# Nanobody mutations against dihydrolipoamide acyltransferase

The target is bacterial dihydrolipoamide acyltransferase: MATEIRIPKLGMSATEMTLVEWMFGDGEEVAKGDVIYTVETDKSTTEIEAQASGTIHPTGEEGKVYKVGDLIGTID

The starting binder is a nanobody, numbered sequentially along its chain: QVQLQESGGGLVQAGGSLRLSCAASGSTISNRDGGWYRQAPGKEREFVAAIDKSGLKGYADSVKGRFTISRDNAKNTVYLQMNSLKPEDTAVYYCAVDEPGSLIWDYWGQGTQVTVSS

Predicted complex (target, then binder):
């Protein structure tokens, strides 16, 4: 059963943010609560924690701008 | 049609802890994202933490490791546990939730004051 990793809502009115960095590579194990990626809005960088443990499969590209809700990976 | 009421603020010494609650009424929050923002005097409102409907959590760098956002859908409430408080955490804290499918924060509470003394 796969858990979806999606771009979260962080800005007051911003609907886009940059995916800055993944902390884990494809096929690595993560634990719930691990920081798995960072995103940047126009004012800050935010660390995102995994909501589940499992094998991570990043599909989002570092440096690319995404909309809130875009799928950028899974945790199996 | 969602109304939000923050509580749990107050005066606390540096190093102390507070737990903020954001009780929602008028509609359930189980299919909504939740978040906490804060505004210090003379500054713009800034992001603190967010939790989406799936439980994915994000934190501003300034609070990571000290604050924990959580939700209890059965109680229709979002929480912010604040540990190791610093004077720079002094601010009015606002909670927010969205409408399902919205890209923005549609509803905001009135705020609760947190004051951290040195």
């Amino acid at each position: 059963m796969a858990t979806e990793i999606r771009i979260p809502k962080l800005g007051m009115s911003a609907t886009e943010m940059t995916l800055v960095e993944w902390m884990f590579g494809d096929g690595e194990e993560v634990a719930k609560g691990d920081v798995i990626y960072t995103v940047e809005t126009d004012k800050s960088t935010t660390e995102i924690e995994a909501q589940a443990s499992g094998t991570i499969h990043p599909t989002g590209e570092e440096g690319k701008v995404y909309k809130v809700g875009d799928l950028i990976g899974t945790i199996d | 049609q969602v109304q939000l009421q923050e509580s749990g603020g107050g005066l606390v010494q540096a190093g102390g802890s507070l737990r903020l609650s954001c009780a929602a009424s008028g509609s359930t929050i189980s299919n909504r994202d939740g978040g906490w923002y804060r505004q210090a005097p003379g500054k713009e409102r800034e992001f603190v933490a967010a939790i989406d409907k799936s439980g994915l959590k994000g934190y501003a760098d300034s609070v990571k490791g000290r604050f924990t956002i959580s939700r209890d859908n059965a109680k229709n409430t979002v929480y912010l546990q604040m540990n190791s408080l610093k004077p720079e955490d002094t601010a009015v804290y606002y909670c927010a939730v969205d409408e399902p499918g919205s890209l923005i924060w549609d509803y905001w509470g009135q705020g609760t004051q947190v004051t951290v003394s040195s």

Every structure and binding effect described here is computed rather than measured.

## The CDR3 and CDR2 loops

Is the variant with L to W at position 103 and W to E at position 105, both in CDR3, a better predicted binder than the starting design?

Result: No, it is predicted to be poorer. Originally, L103 packs against target T15 and V68 and hydrogen-bonds to K9 through its backbone. W105 covers target K9 and M12 and bonds to the G11 backbone. The variant cannot be placed reliably, and either added bulk at 103 or the lost ring at 105 could be responsible.

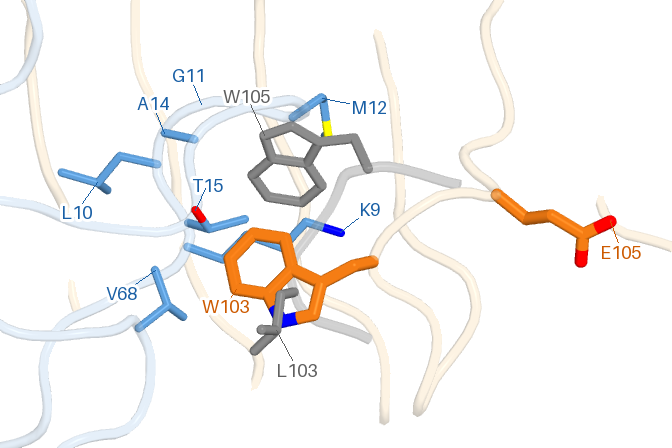
L to W at 103 and W to E at 105 near target K9, M12, T15 and V68, with old side chains gray, new ones orange and target residues blue. Throughout, dashed lines are the polar contacts of just the one model drawn; only those that persist from model to model count as bonds in the text.

Keep, cut or indifferent: L to F at position 56, in CDR2?

Result: Cut; predicted binding worsens. L56 rests on target P8, I48 and Q51. With phenylalanine, no dependable binding arrangement emerges, so the ring may fit poorly in this setting. The starting design remains the running best.

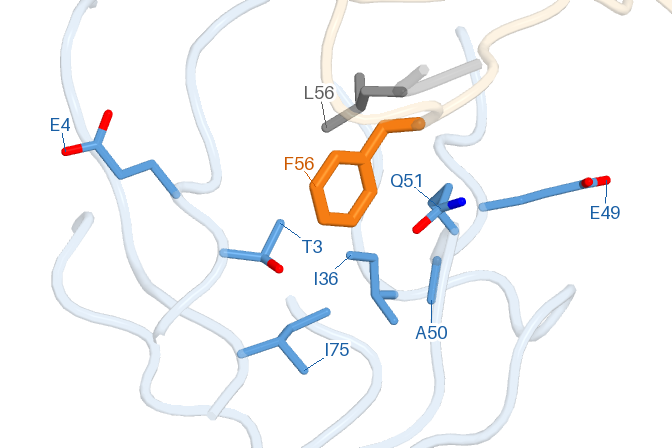
L to F at 56, with target T3, I36, Q51 and I75.

## Position 50 in CDR2

Is the variant with A to W at position 50 predicted to bind more tightly than the running best?

Result: Yes, it is predicted to bind far more tightly. The binder's alanine only grazes target K9 and L10, whereas tryptophan packs against P8, K9 and I48. Its broad ring probably fills a gap over nonpolar surface, including the hydrocarbon stem of the lysine. The gain comes despite losing the salt bridge from binder E44 to target K43 and the bond from W105 to the target G11 backbone. W50 is carried forward.

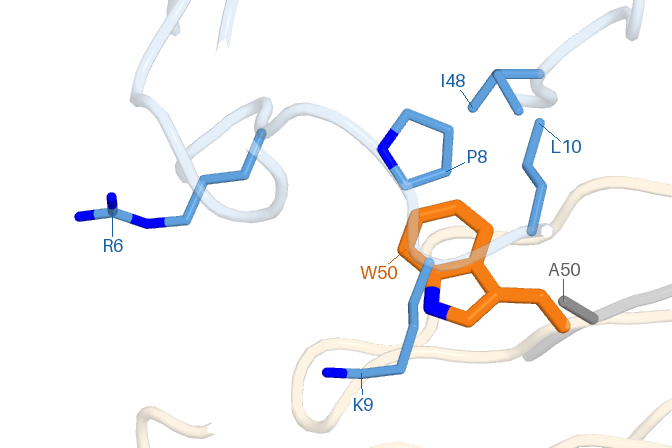
A to W at 50, with target P8, K9, L10 and I48.

Does W to D at position 50 make a better predicted binder than the running best?

Result: No, it is predicted to be far poorer, and its placement is uncertain. Aspartate removes the ring that covers target P8, K9 and I48 and brings a charge to a largely nonpolar patch. Although K9 is positive, this position appears to need coverage more than an opposite charge.

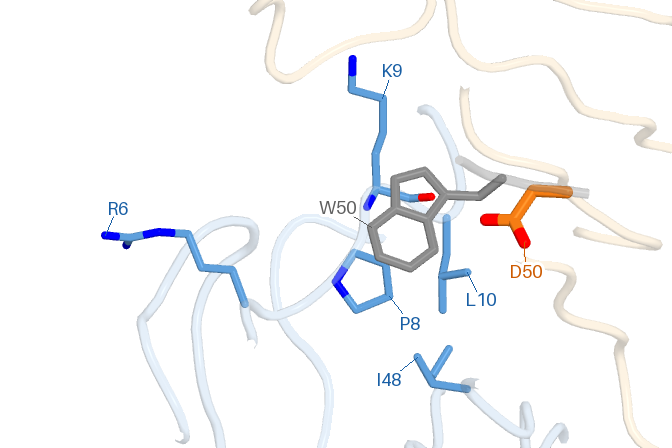
W to D at 50, with target P8, K9 and I48.

## The contacts at positions 103 and 56

What is the call on L to F at position 103, in CDR3: keep, cut or indifferent?

Result: Cut; modelled binding worsens. Leucine touches both target T15 and V68. Phenylalanine retains T15 and makes a backbone hydrogen bond to K9, but loses V68. A flat ring may suit this spot less well than a branched side chain.

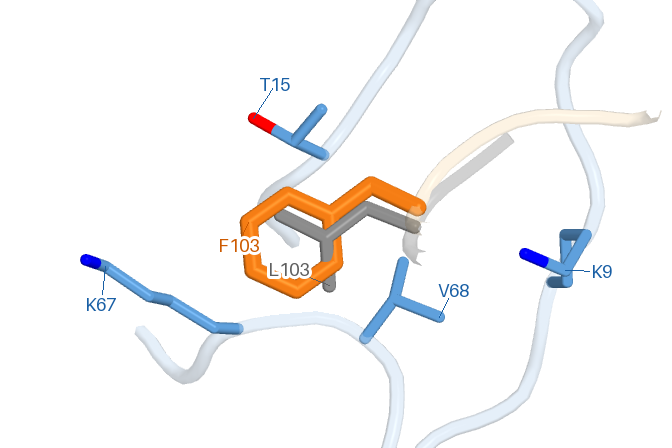
L to F at 103, with target K9, T15 and V68.

Is tighter binding expected from L to I at position 56, in CDR2?

Result: No; predicted binding is much weaker. In the running best, L56 sits against target I5, I48 and Q51, while the isoleucine variant finds no convincing position. The two residues are the same size, but isoleucine branches closer to the backbone, which suggests that shape matters here.

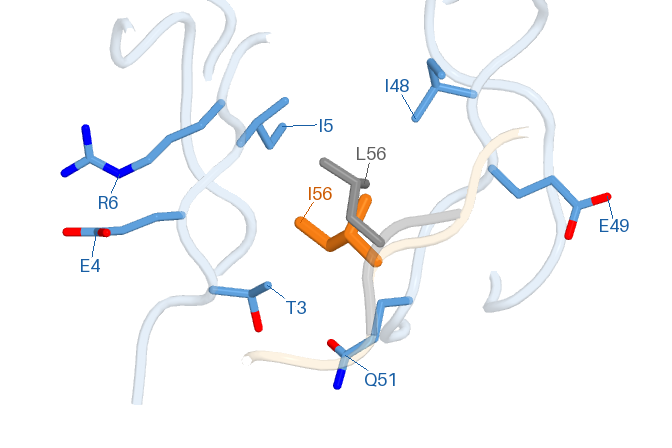
L to I at 56, with target I5, I48 and Q51.

With W50 present, does L to F at position 56 give a better predicted binder than the running best?

Result: Yes, it is the better binder in the prediction. Phenylalanine retains leucine's contacts with target I5, I48 and Q51 and also reaches T3, I36, A50 and I75, a largely hydrophobic patch well suited to a ring. Binder W50 gains contact with target L10, while binder S54 loses its hydrogen bond to Q51.

The same mutation is unfavorable in the starting design, so its benefit depends on W50, which may settle the loop where the ring can fit. F56 is carried forward.

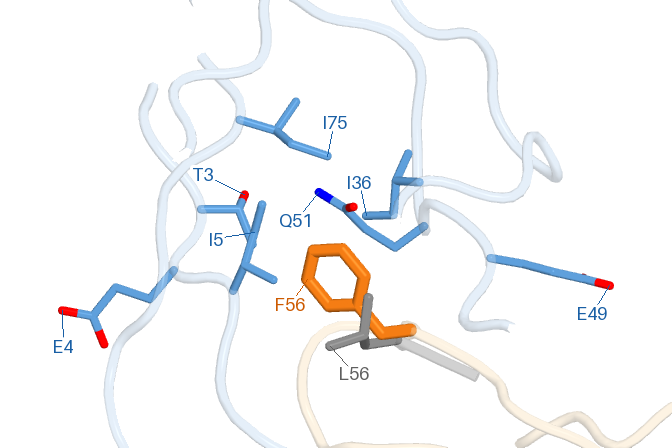
L to F at 56, with target T3, I5, I36, Q51 and I75.

With F56 also present, is L to F at position 103 one to keep, cut or treat with indifference?

Result: Cut; computed binding worsens again. Both residues make the backbone bond to target K9 and touch T15, but only leucine reaches V68. The repeated loss supports the inference that this contact matters.

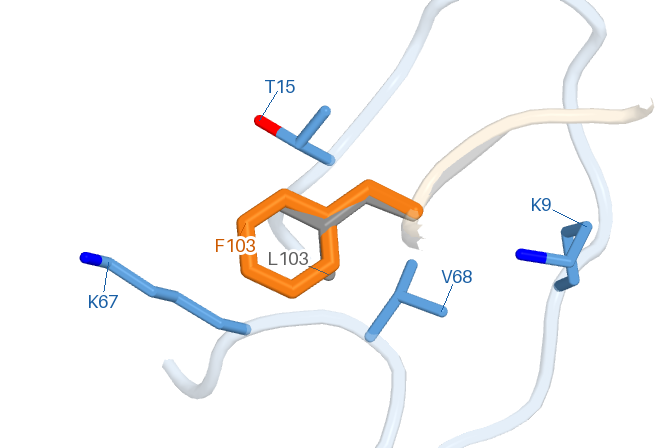
L to F at 103, with target K9, T15 and V68.

## The loops around target K9

Does I to F at position 104, in CDR3, tighten predicted binding?

Result: No, predicted binding is essentially unchanged. Phenylalanine preserves isoleucine's backbone hydrogen bond to target K9 and adds packing against T15. That extra contact brings no clear gain, and the running best retains I104.

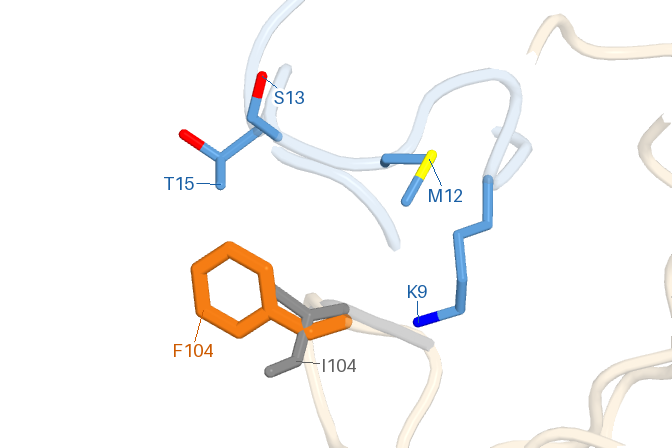
I to F at 104, with target K9, M12, S13 and T15.

Is the version with D to E at position 33, in CDR1, a better predicted binder than the running best?

Result: No, they are predicted to be on par. Both acidic residues merely brush target K9, so the longer side chain appears to add little. The salt bridge from binder E44 to target K43 returns without an evident benefit. D33 stays.

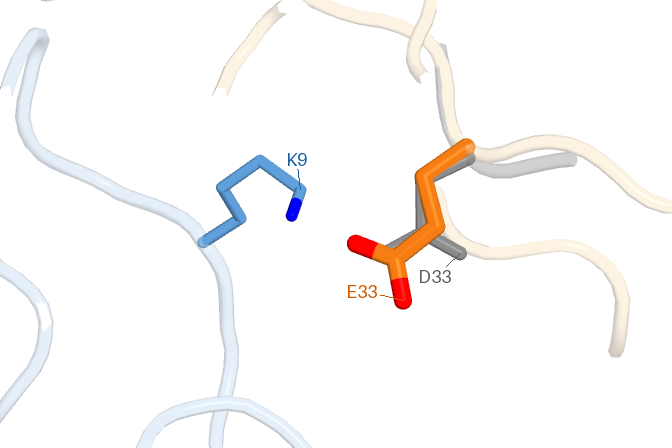
D to E at 33, with target K9.

Keep, cut or indifferent: I to T at position 104 together with W to F at position 105, both in CDR3?

Result: Cut; predicted binding worsens. F105 still packs against target K9, as tryptophan does. T104, however, only skims target K9, M12, S13 and T15, and the backbone bonds from binder positions 103 and 104 to K9 disappear. The smaller side chains may support the loop less well, but their effects cannot be separated.

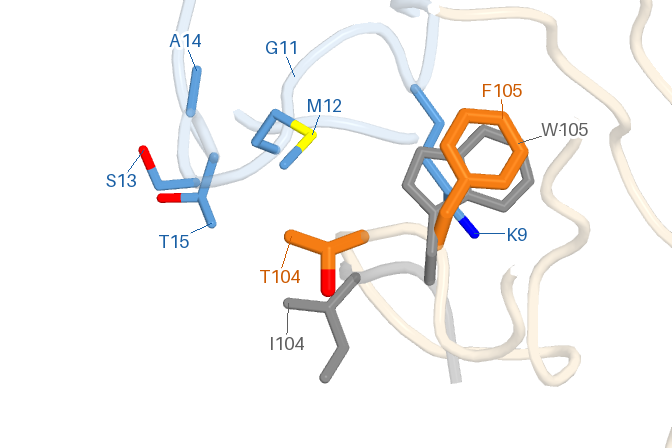
I to T at 104 and W to F at 105, with target K9, M12, S13 and T15.

Is the variant with K to W at position 57, in CDR2, and S to G at position 102, in CDR3, expected to bind more tightly?

Result: No; modelled binding is much weaker, with no trustworthy placement on the target. In the running best, K57 pairs backbone to backbone with target E49, and the S102 backbone bonds to target K9. A bulky tryptophan or a flexible glycine could disturb these bonds, and the variant does not show which is at fault.

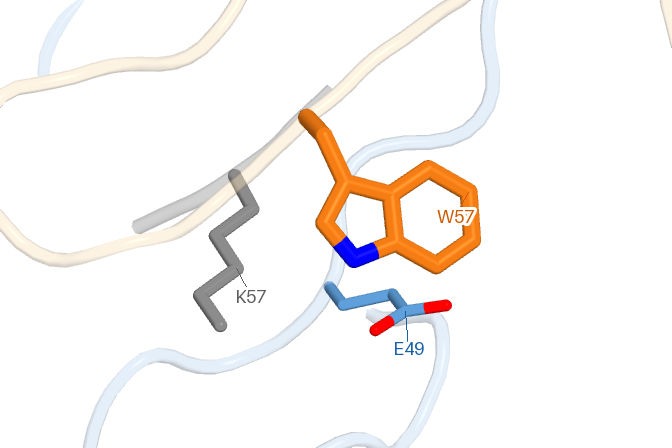
K to W at 57, with target E49.

Does S to E at position 102, in CDR3, make a better predicted binder?

Result: No, it is predicted to be poorer. Glutamate keeps serine's backbone bond to target K9 but forms no salt bridge with it. The contacts do not explain the decline.

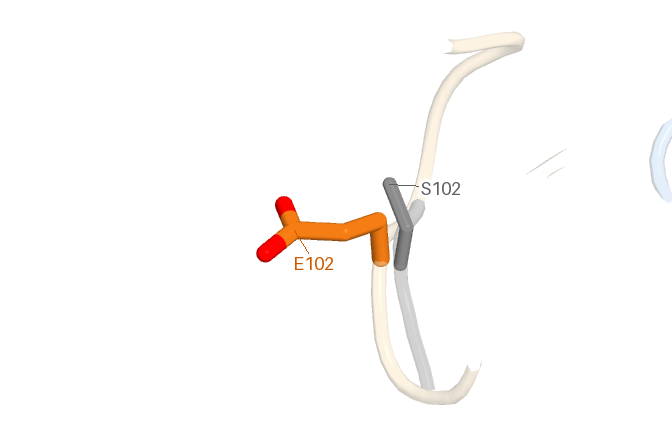
S to E at 102, with no target residue close enough to be drawn.

## Around the target's T46 to E49 strand

What is the call on G to A at position 58, in CDR2, together with I to F at position 104, in CDR3: keep, cut or indifferent?

Result: Keep; predicted binding improves. Glycine makes only glancing contact with target T46, E47 and I48, whereas alanine's methyl group packs against I48. F104 retains the backbone bond to target K9 and adds contact with T15. Elsewhere, binder Y37 shifts its hydrogen bond from the target L10 backbone to that of G11, W50 loses contact with L10, and L103 loses its bond to K9.

Since the mutation at 104 is neutral alone, A58 probably supplies the gain, either by filling a small gap or in cooperation with F104. Both are carried forward.

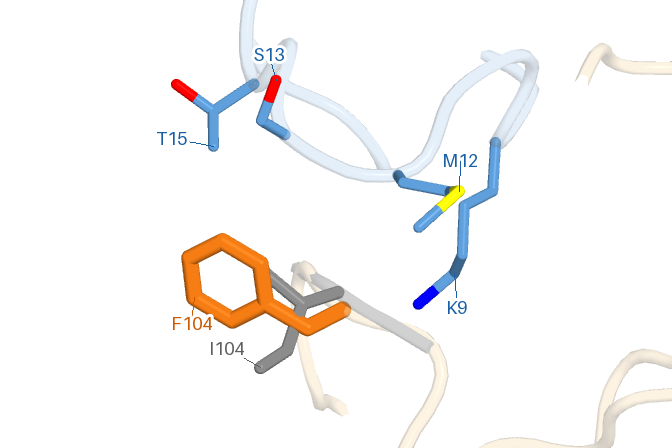
I to F at 104, with target K9, M12, S13 and T15.

Is A to P at position 58 predicted to bind more tightly than the running best?

Result: No; predicted binding is far weaker. Alanine fits against target I48, but the proline variant yields no reliable complex. Proline restricts the backbone and lacks an amide hydrogen, so it may distort the segment where binder K57 pairs with target E49.

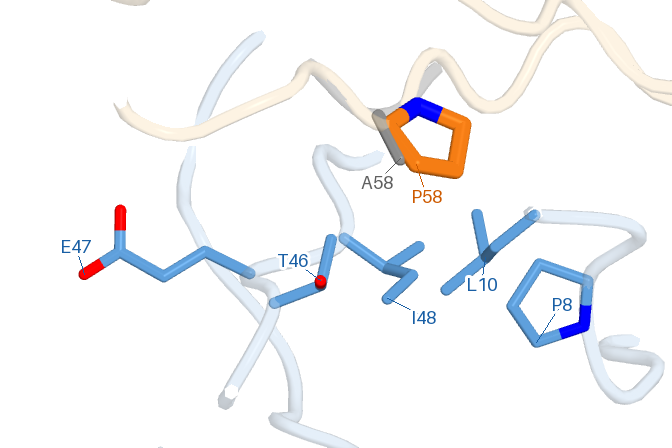
A to P at 58, laid onto the earlier design's pose, with target T46, E47 and I48.

Is the version with F to Y at position 56 and Y to F at position 59, both in CDR2, a better predicted binder?

Result: No, it is predicted to be far poorer, and how it would sit is unclear. The mutations add a hydroxyl to the ring lying among target I5, I36, I48 and I75, and remove one from the ring resting on target E49. Burying a polar group at 56 is a plausible cost, but neither change is tested alone.

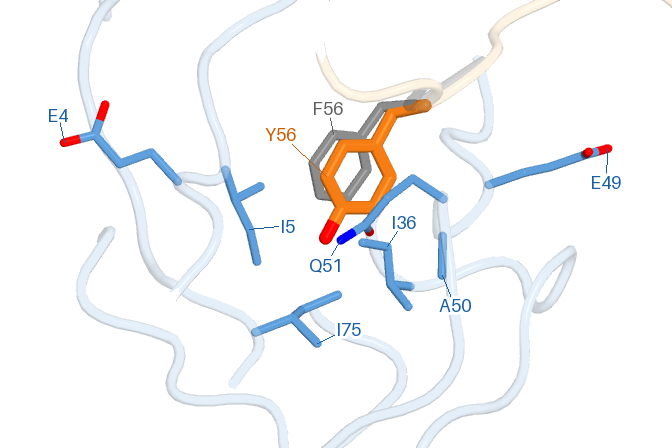
F to Y at 56, laid onto the earlier design's pose, with target I5, I36, Q51 and I75.

Keep, cut or indifferent: Y to Q at position 59, in CDR2?

Result: Cut; computed binding worsens. Tyrosine packs against target E49, while glutamine makes only faint contact with T46 and E49. The ring probably offers a broad surface that the flexible amide side chain cannot replace.

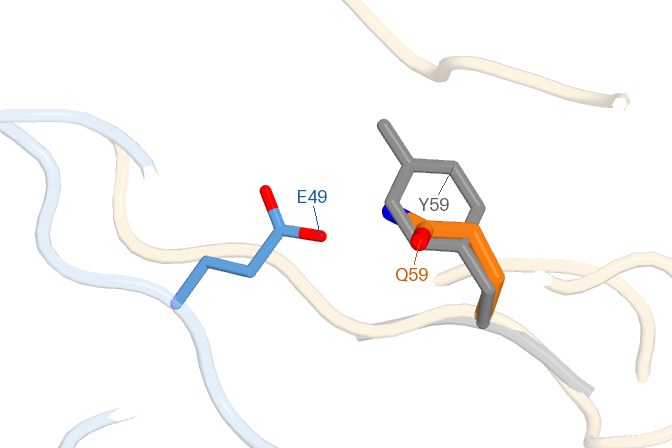
Y to Q at 59, with target E49.

## What this target wants from a binder

The best design overall carries A to W at position 50, L to F at position 56, G to A at position 58 and I to F at position 104. It has a confidently modelled interface and is predicted to bind far better than the starting design.

Its sequence is: QVQLQESGGGLVQAGGSLRLSCAASGSTISNRDGGWYRQAPGKEREFVAWIDKSGFKAYADSVKGRFTISRDNAKNTVYLQMNSLKPEDTAVYYCAVDEPGSLFWDYWGQGTQVTVSS

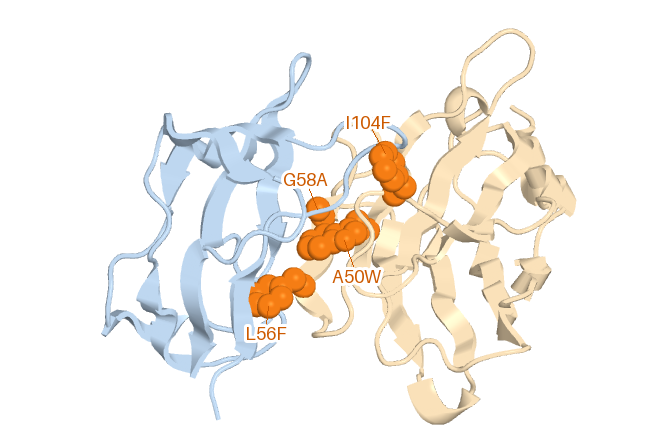
The whole final complex, with the target pale blue, the binder pale orange and the side chains that differ from the start as orange spheres.

The predictions favor nonpolar packing from CDR2 around target I48. Binder position 50 wants tryptophan over target P8, K9 and I48. With that in place, position 56 wants phenylalanine against target I5, I36, I48 and I75. Alanine suits position 58, and tyrosine at 59 covers target E49, beside the backbone pairing made by K57.

In CDR3, the predictions favor retaining serine at 102 and leucine at 103, which reaches target T15 and V68. Position 104 accepts isoleucine or phenylalanine. Target K9 is held by backbone bonds from 102 and 104, packing from W105 and a salt bridge from D98. In the framework, Y37, R45 and W108 surround target M12, F47 meets L10, and K64 pairs with E47 and E49, although no variant tests these framework residues.

The predictions argue against aspartate at 50, isoleucine at 56, proline at 58, glutamine at 59, glutamate at 102 and phenylalanine at 103. They favor side chains whose shape fits the nonpolar surface, judged together with their neighbors.